Antibody Fv variants against nuclear receptor 2C2-associated protein

Target sequence: MTHSLVCSETLSRVSSVLNRNTRDFGKKHLFDKNEETCWNSDQGPCQWVMLEFPQCVCVSQLQIQFQGGFSSRRGRLEGSRGTEALCRIVDFYPEDNNSLQTFPVPATKLDRLKVTFEDMSDFFGRVVIYHLRVLGEKE

Starting Fv, VH and VL: VH: QVQLVQSGAEVKKPGASVKVSCKASGYSLTARSLNWVRQAPGQGLEWMGDIGGSEGDTQYDKKFQGRVTMTRDTSISTAYMELSRLRSDDTAVYYCARRPARGGPGGSLGVWGQGTTVTVSS VL: DIQMTQSPSFLSASVGDRVTITCRASQGISTDLAWYQQKPEKAPKRLIYAASRLDSGVPSRFSGSGSGTEFTLTISSLQPEDFATYYCQQAGYTPTTFGQGTKLEIK

In silico complex, binder last:
């Protein structure tokens, strides 16, 4: 049974936050289960989220809810274990809408995960993400 | 639906204080920052400050620093703005406002209270 | 603080006219700009966010453009209900700041 892998001990970083306003637009809003809060990136050709899990996990699914107009057309998922370099897992191709979208991931054991967003629908390369869910099995 | 409903008009003398309330419905005050904006008669909009959603931390424009206090009581879903040492040029309509749920990036204000007129006269 | 300067301060136009209001920021704000319409004794209503994105329910005759320091609001064919005061706001930096307003009146 798959379940959410992000927990209070998971370390997270993001590529940017709109005008560095972490209070209103920061990374914590990706995981707070609040329908009204979101991560707002700053502008750029590439935006990303990095997660470090306290123990190795097996990732099998990714769920993302964007705001339409501030999504990416291409995403890339990378992961690693221990001191290994990040390796490509899968590419995914979101639709530009407001729905919670589900992306299958080849079952992958990792303790670090990077989600990269490219080809943004916003001309200035911003993303707005209400929820990011990483699903699978704990080891 | 998200709504912000403010307290009624106030008439005050110079040197007094005023405390305007803003009751929120349709969302939790802990979900987003609540902003206060005023507008003097025939004038433009002037941001006064905000109170943060998660931590209740405040930021004030330097023009009001030392005279304004923004607070909230989450148990009754109500925010407050208190302005002290009132002067005649504090006569204005005072608004509470916030970002809408689906309002794009940035801190623009899509949900507004109806406004509270404060008149300061001797 | 970032100063927002609108022009013109006052505009007289007829129903059916195309009007343009400009807003200049004293420093770059990327596209963190909103436009508001305000009618007498009413709260402001947001029309446009992120410089060019229409709010839900706003007629398509309204449009916004610009980035950096220069921004425009355009109404392609004025309707009677569009006579109001319009404000821009930079929404990215604290303190958030508004333009002084543009009053649009019937000719």
């Amino acid at each position: 049974m798959t379940h959410s892998l992000v927990c209070s001990e998971t370390l997270s970083r993001v590529s940017s936050v709109l005008n560095r306003n972490t209070r209103d637009f920061g990374k914590k809003h990706l995981f707070d289960k609040n329908e009204e809060t979101c991560w707002n990136s700053d502008q750029g050709p590439c935006q990303w989220v990095m997660l470090e899990f306290p123990q190795c996990v097996c990732v099998s699914q990714l769920q993302i809810q964007f705001q339409g107009g501030f999504s990416s057309r291409r995403g890339r998922l990378e992961g690693s274990r221990g001191t290994e370099a990040l390796c490509r897992i899968v590419d995914f191709y979101p639709e530009d809408n407001n729905s919670l979208q589900t992306f299958p991931v080849p079952a992958t054991k990792l303790d670090r995960l990077k989600v990269t967003f490219e080809d943004m629908s916003d001309f200035f390369g911003r993303v707005v993400i209400y929820h990011l869910r990483v699903l699978g099995e704990k080891e | 639906q998200v709504q912000l409903v403010q307290s009624g008009a106030e008439v005050k003398k110079p040197g007094a204080s005023v405390k305007v309330s803003c009751k929120a419905s349709g969302y939790s005050l802990t979900a987003r920052s609540l902003n206060w904006v005023r507008q003097a008669p025939g004038q433009g909009l002037e941001w006064m400050g905000d109170i943060g959603g998660s931590e209740g931390d405040t930021q004030y424009d330097k023009k009001f620093q030392g005279r304004v206090t923004m607070t909230r009581d989450t148990s009754i879903s109500t925010a407050y703005m208190e302005l002290s040492r009132l002067r005649s040029d504090d006569t204005a309509v005072y608004y509470c406002a916030r970002r809408p749920a689906r309002g794009g990036p940035g801190g623009s204000l899509g949900v507004w209270g109806q406004g509270t007129t404060v008149t300061v006269s001797s | 603080d970032i100063q927002m300067t609108q022009s013109p301060s006052f505009l007289s136009a007829s129903v059916g006219d195309r009007v343009t209001i400009t807003c200049r920021a004293s420093q770059g704000i990327s596209t963190d700009l909103a436009w508001y319409q305000q009618k007498p004794e009413k709260a402001p209503k947001r029309l446009i966010y992120a410089a060019s994105r229409l709010d839900s329910g706003v007629p398509s005759r309204f449009s916004g453009s610009g980035s950096g320091t220069e921004f425009t609001l355009t109404i392609s064919s004025l309707q009677p209900e569009d006579f109001a005061t319009y404000y821009c706001q930079q929404a990215g930096y604290t303190p958030t700041t508004f333009g002084q307003g543009t009053k649009l009146e019937i000719k």

The site on nuclear receptor 2C2-associated protein consisted mostly of loops. It offered charged side chains (R23, D24, E35, E36, D42, R126), amides (N19, N40, Q67) and hydrophobic groups (L18, F25, F70, F124, V128, Y130). Below, binder residues are marked VH or VL, and all others belong to the target. Numbering is sequential along each chain.

All structures and binding effects here were predicted by computation, and none was measured. Each step was made from, and compared with, the baseline, meaning the best design up to that point.

Step 1. The replacement was S to V at VL position 30, in CDR-L1, where serine had only grazed target Q43. It would seem that this left predicted affinity higher, and the variant became the baseline. Valine packed against target F124, and VH Q59 gained contact with target R23. A branched nonpolar group probably suited the aromatic ring better than a small hydroxyl did.

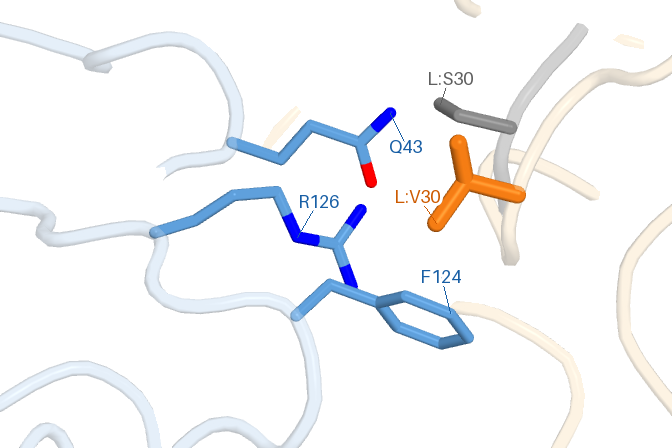
S to V at VL position 30, with the old side chain in gray, the new one in orange, and target Q43, F124 and R126 in blue. These views use one predicted model apiece and draw its polar contacts as dashes; the text goes by what most predictions agree on, which may be fewer bonds.

Step 2. The replacement was P to A at VH position 105, in CDR-H3, where proline had rested against target F70 and V128. The modelled variant looked like a worse binder than the baseline and was set aside. Alanine reached F70 but not V128, and several contacts shifted elsewhere. The proline ring may have both filled this hydrophobic patch and steadied the loop.

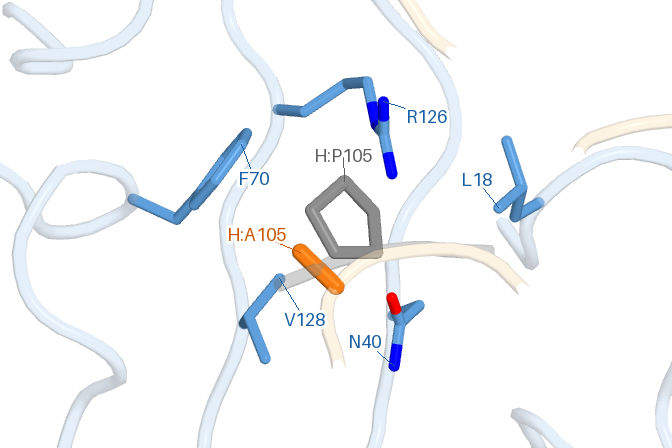
P to A at VH position 105, with target L18, N40, F70, R126 and V128.

Step 3. The replacement was Y to G at VL position 93, in CDR-L3, where tyrosine had lain against target N19 and hydrogen-bonded to it. Predicted binding showed essentially no change, so the baseline stood. Glycine hardly reached N19, which suggested that the tyrosine's contacts had been worth little overall.

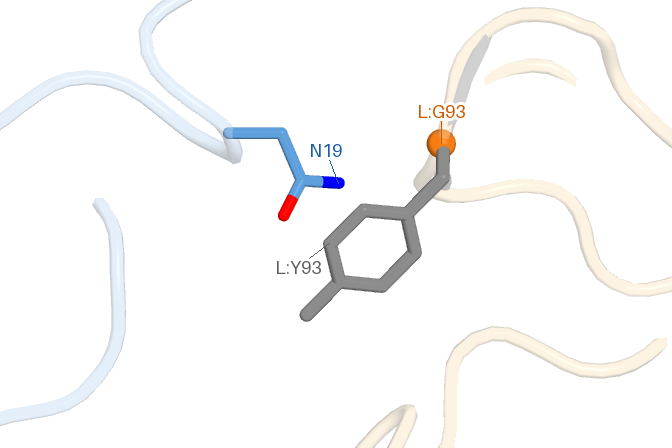
Y to G at VL position 93, with target N19.

Step 4. The replacement was A to R at VH position 101, in CDR-H3, where alanine had packed against target E36. Computed affinity appeared to rise, and the arginine was carried forward. It too lay against E36, while the backbone of VH A31 gained a hydrogen bond to target N34. A positive charge near acidic E35 and E36 plausibly helped, although this model showed no salt bridge from the new residue.

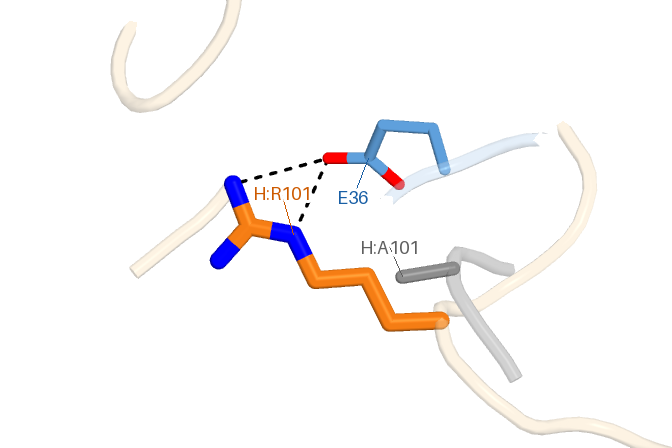
A to R at VH position 101, with target E36.

Step 5. Two replacements came together: R to G at VH position 32, in CDR-H1, and G to P at VH position 106, in CDR-H3. Arginine had held target E36 through packing, a salt bridge and a hydrogen bond to its backbone, and the glycine backbone had bonded to target N40. The variant looked like a far worse binder in the prediction and was dropped. VH G32 scarcely met E36, and VH P106 contacted target F25 and C38 but lacked the N40 bond. Losing the charge pair could have been costly, as could proline's rigidity and missing amide hydrogen, but the effects were not separated.

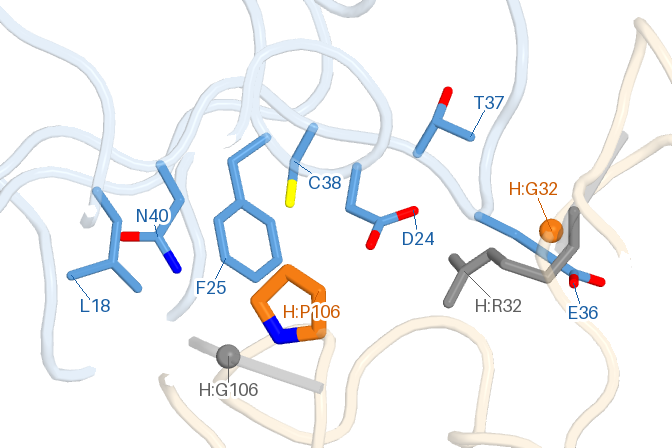
R to G at VH position 32 and G to P at VH position 106, with target residues including F25, E36, C38 and N40.

Step 6. The replacement was G to T at VH position 104, in CDR-H3, where glycine had lightly touched target Q67. The predicted change in binding was a decrease, so glycine stayed. Threonine made no more of Q67, and the backbone hydrogen bond from VH G106 to target N40 disappeared. A branched residue may have disturbed a loop shape that glycine allowed.

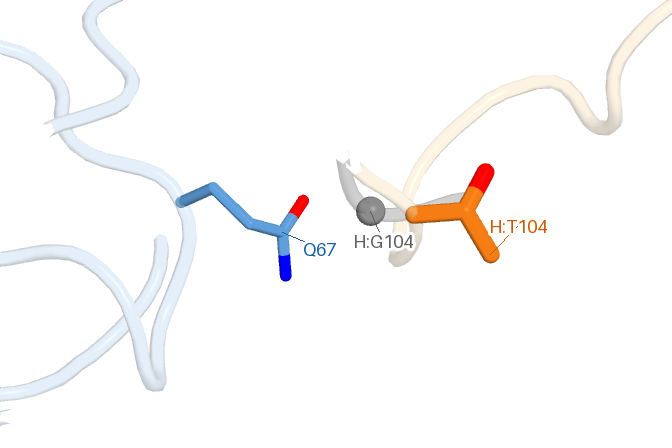
G to T at VH position 104, with target Q67.

Step 7. The replacements were S to R at VH position 33, in CDR-H1, and R to Y at VL position 53, in CDR-L2. Serine had hydrogen-bonded to target D24, and arginine had lain against target F70. The pair seemed to leave predicted affinity far lower, and neither was kept. The complex could not be modelled reliably, so no contacts were available to explain the loss or assign it to either replacement.

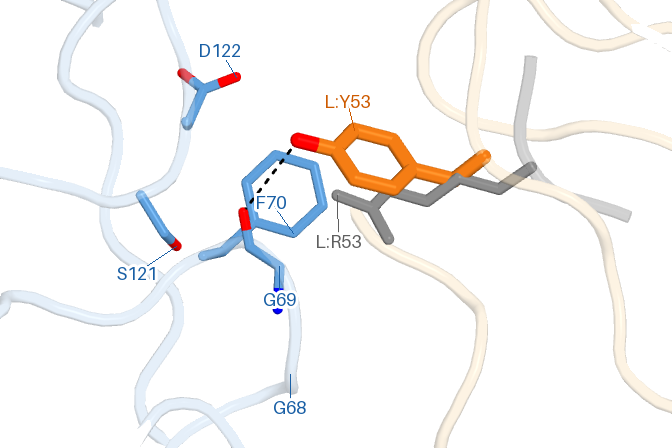
R to Y at VL position 53, with target G68, G69, F70, S121 and D122.

Step 8. The replacement was Q to Y at VH position 59, in CDR-H2, where glutamine had brushed target R23 and D24. As modelled, the variant looked like a much worse binder than the baseline and was discarded. Tyrosine found no stable contact with the target, and VH A31 lost its packing against target E36. The ring may have been hard to accommodate, but these small contact changes did not explain so large a fall.

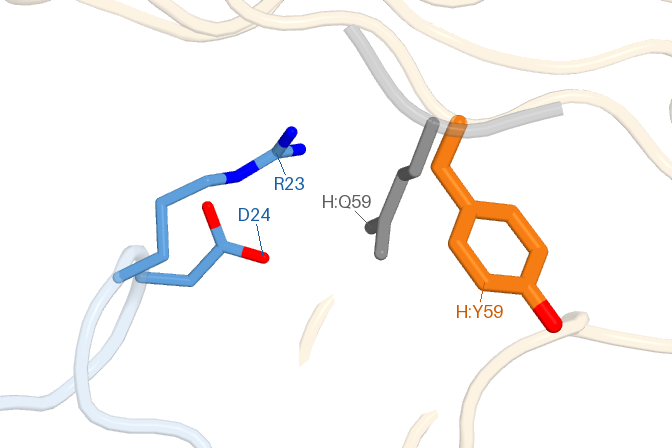
Q to Y at VH position 59, with target R23 and D24.

Step 9. The replacement was R to I at VH position 99, in CDR-H3, where arginine had made marginal contact with target F25 and C38. No clear change in binding was computed, and arginine was retained. Isoleucine settled against F25, and VH R32 gained contact with target T37. The nonpolar side chain suited its aromatic neighbour but apparently brought no net benefit.

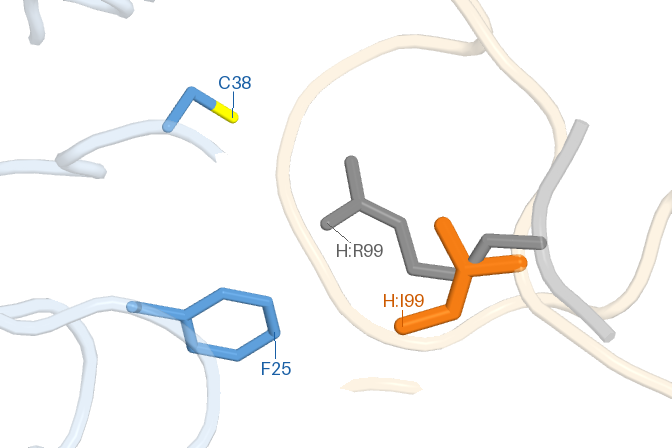
R to I at VH position 99, with target F25 and C38.

Step 10. The replacement was R to F at VH position 102, in CDR-H3, where arginine had leaned on target Y130. It would seem that this raised predicted affinity, and phenylalanine joined the baseline. It packed against target Q65, Q67, N98 and Y130, with backbone hydrogen bonds to Q67 and Y130. Neighbouring VH R101 also gained contacts with Q65 and Y130. The flat ring probably fitted among these side chains and seated the loop close enough for its backbone to bond.

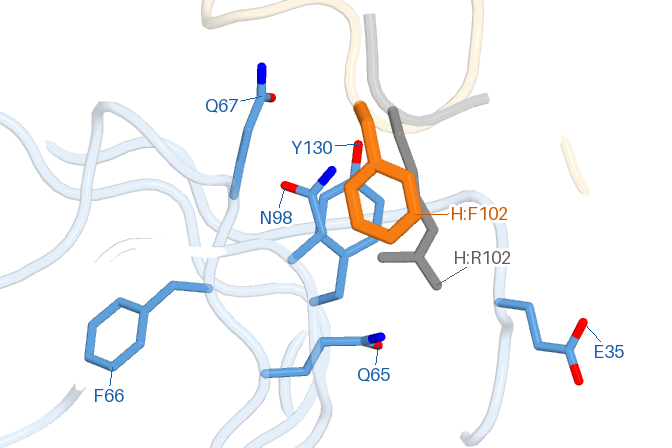
R to F at VH position 102, with target residues including Q65, Q67, N98 and Y130.

Step 11. The replacement was R to K at VL position 53, where arginine had covered target G69 and F70 and hydrogen-bonded to the G69 backbone. The modelled variant looked like neither a better nor a worse binder, so the baseline was unchanged. Lysine kept only the F70 contact, and VH F102 lost its packing against target Q65. The bond to G69 therefore appeared dispensable.

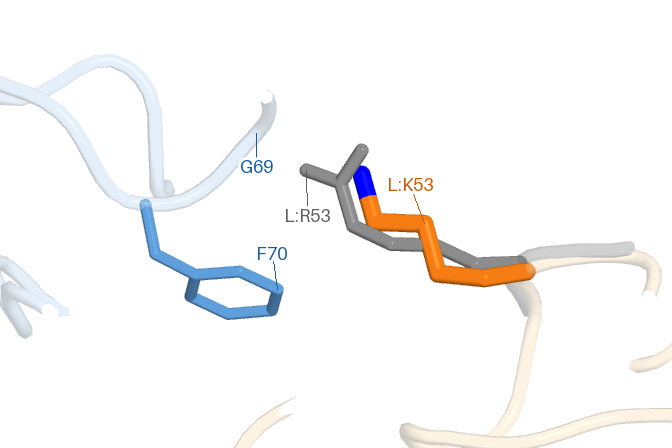
R to K at VL position 53, with target G69 and F70.

Step 12. CDR-H3 received two replacements, R to P at VH position 99 and F to L at VH position 102. Arginine had skimmed target F25, C38, N40, V128 and Y130, while phenylalanine had engaged Q65, Q67, N98 and Y130. Predicted binding decreased, and the pair was set aside. Proline made no lasting contact, leucine kept only packing against Y130, and VH R101 moved from target E35 to E36. Leucine may have filled the ring's space poorly, or proline may have bent the loop, or both.

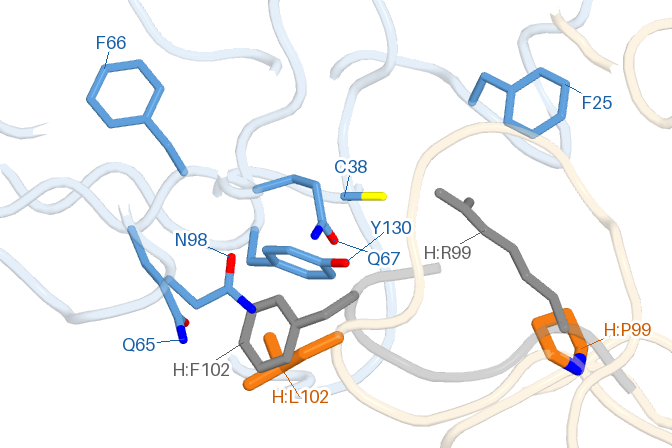
R to P at VH position 99 and F to L at VH position 102, with target residues including F25, Q67, N98 and Y130.

Step 13. CDR-L3 received two replacements, G to R at VL position 92 and Y to S at VL position 93. The glycine backbone and the tyrosine had both hydrogen-bonded to target N19, and tyrosine had also packed against it. Together they appeared to leave computed affinity higher, and both were carried forward. Arginine kept the backbone bond, lay against N19 and formed a salt bridge with target D42, while serine barely reached N19. The new charge pair was a plausible cause, given the neutral loss of tyrosine in step 3, but neither replacement was tried alone.

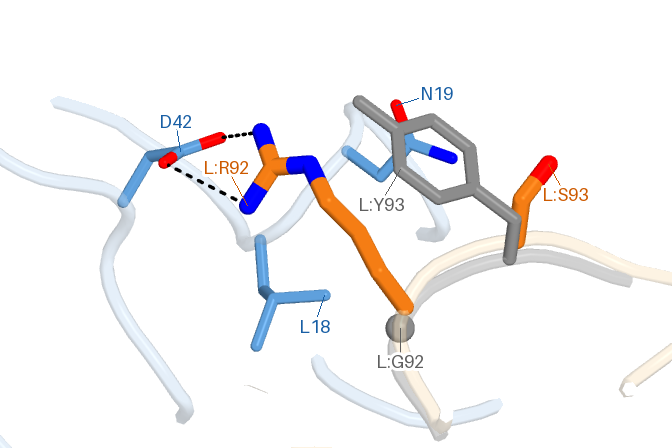
G to R at VL position 92 and Y to S at VL position 93, with target L18, N19 and D42.

Step 14. The replacement was R to L at VL position 53, where arginine had still touched target G69 and F70 and bonded to the G69 backbone. In the prediction, the variant looked about as good a binder as the baseline, and arginine stayed. Leucine contacted F70 alone. Alongside step 11, this suggested that an aliphatic stretch against F70 was sufficient, with or without a charge.

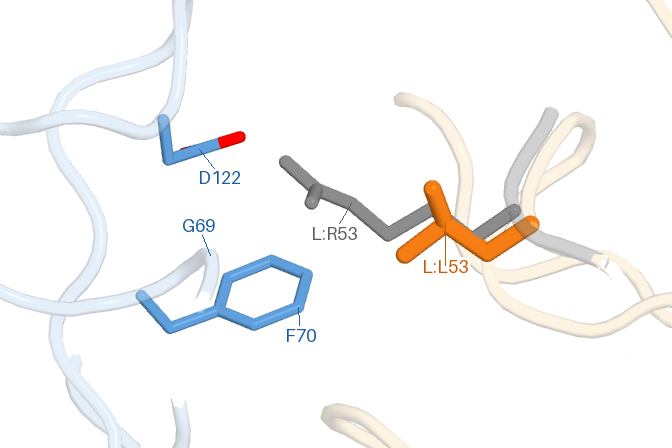
R to L at VL position 53, with target G69, F70 and D122.

Step 15. The replacement was D to P at VL position 32, in CDR-L1, where aspartate had formed a salt bridge with target R126. The computed change in binding was a decrease, so aspartate was kept. Proline and VL R92 both gained contact with target L18, but the salt bridge was gone, as was the backbone bond from VL R92 to target N19. The added packing probably could not repay those polar losses.

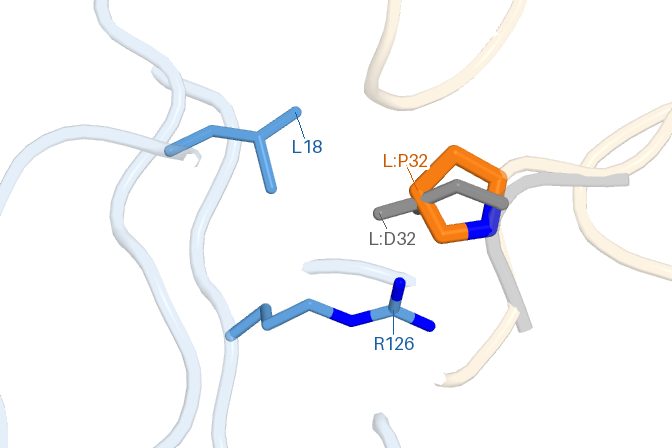
D to P at VL position 32, with target L18 and R126.

The best design overall came from step 13 and was predicted to bind far better than the starting Fv, with a confidently modelled interface. It differed from the start in carrying VH R101, VH F102, VL V30, VL R92 and VL S93.

Final Fv: VH: QVQLVQSGAEVKKPGASVKVSCKASGYSLTARSLNWVRQAPGQGLEWMGDIGGSEGDTQYDKKFQGRVTMTRDTSISTAYMELSRLRSDDTAVYYCARRPRFGGPGGSLGVWGQGTTVTVSS VL: DIQMTQSPSFLSASVGDRVTITCRASQGIVTDLAWYQQKPEKAPKRLIYAASRLDSGVPSRFSGSGSGTEFTLTISSLQPEDFATYYCQQARSTPTTFGQGTKLEIK

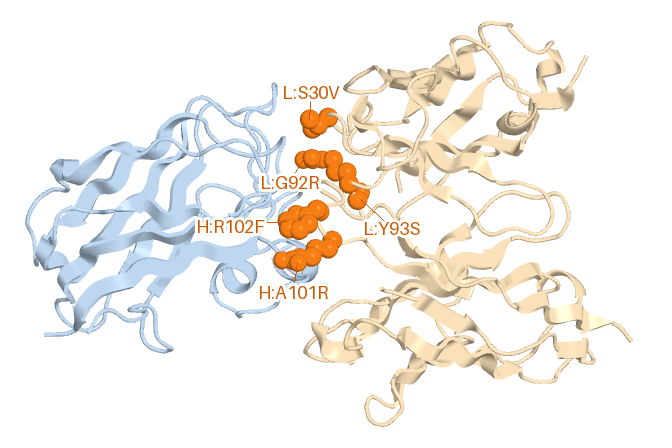
The whole final complex, with the target in pale blue, the binder in pale orange, and side chains that differ from the start as orange spheres.

Against this target, the predictions favored nonpolar side chains beside its aromatic residues: phenylalanine at VH 102 among Y130, Q67 and N98, proline at VH 105 over F70 and V128, and valine at VL 30 against F124. They also favored complementary charges. In the final model, VH R101 paired with target E35, VL D32 with R126, and VL R92, introduced together with VL S93, with D42. Salt bridges from VH R98 to E36 and from VH D50 and VH D57 to R23 were present but never varied. There was more latitude at VL 53 (arginine, lysine or leucine), VH 99 (arginine or isoleucine) and VL 93 (no tyrosine needed).

The predictions disfavored tyrosine at VH 59, threonine in place of glycine at VH 104, alanine at VH 105 and proline at VL 32. They also disfavored three pairs whose members were not tried singly: VH G32 with VH P106, VH R33 with VL Y53, and VH P99 with VH L102. Overall, they favored adding packing where the existing salt bridges and the backbone hydrogen bonds of CDR-H3 were preserved.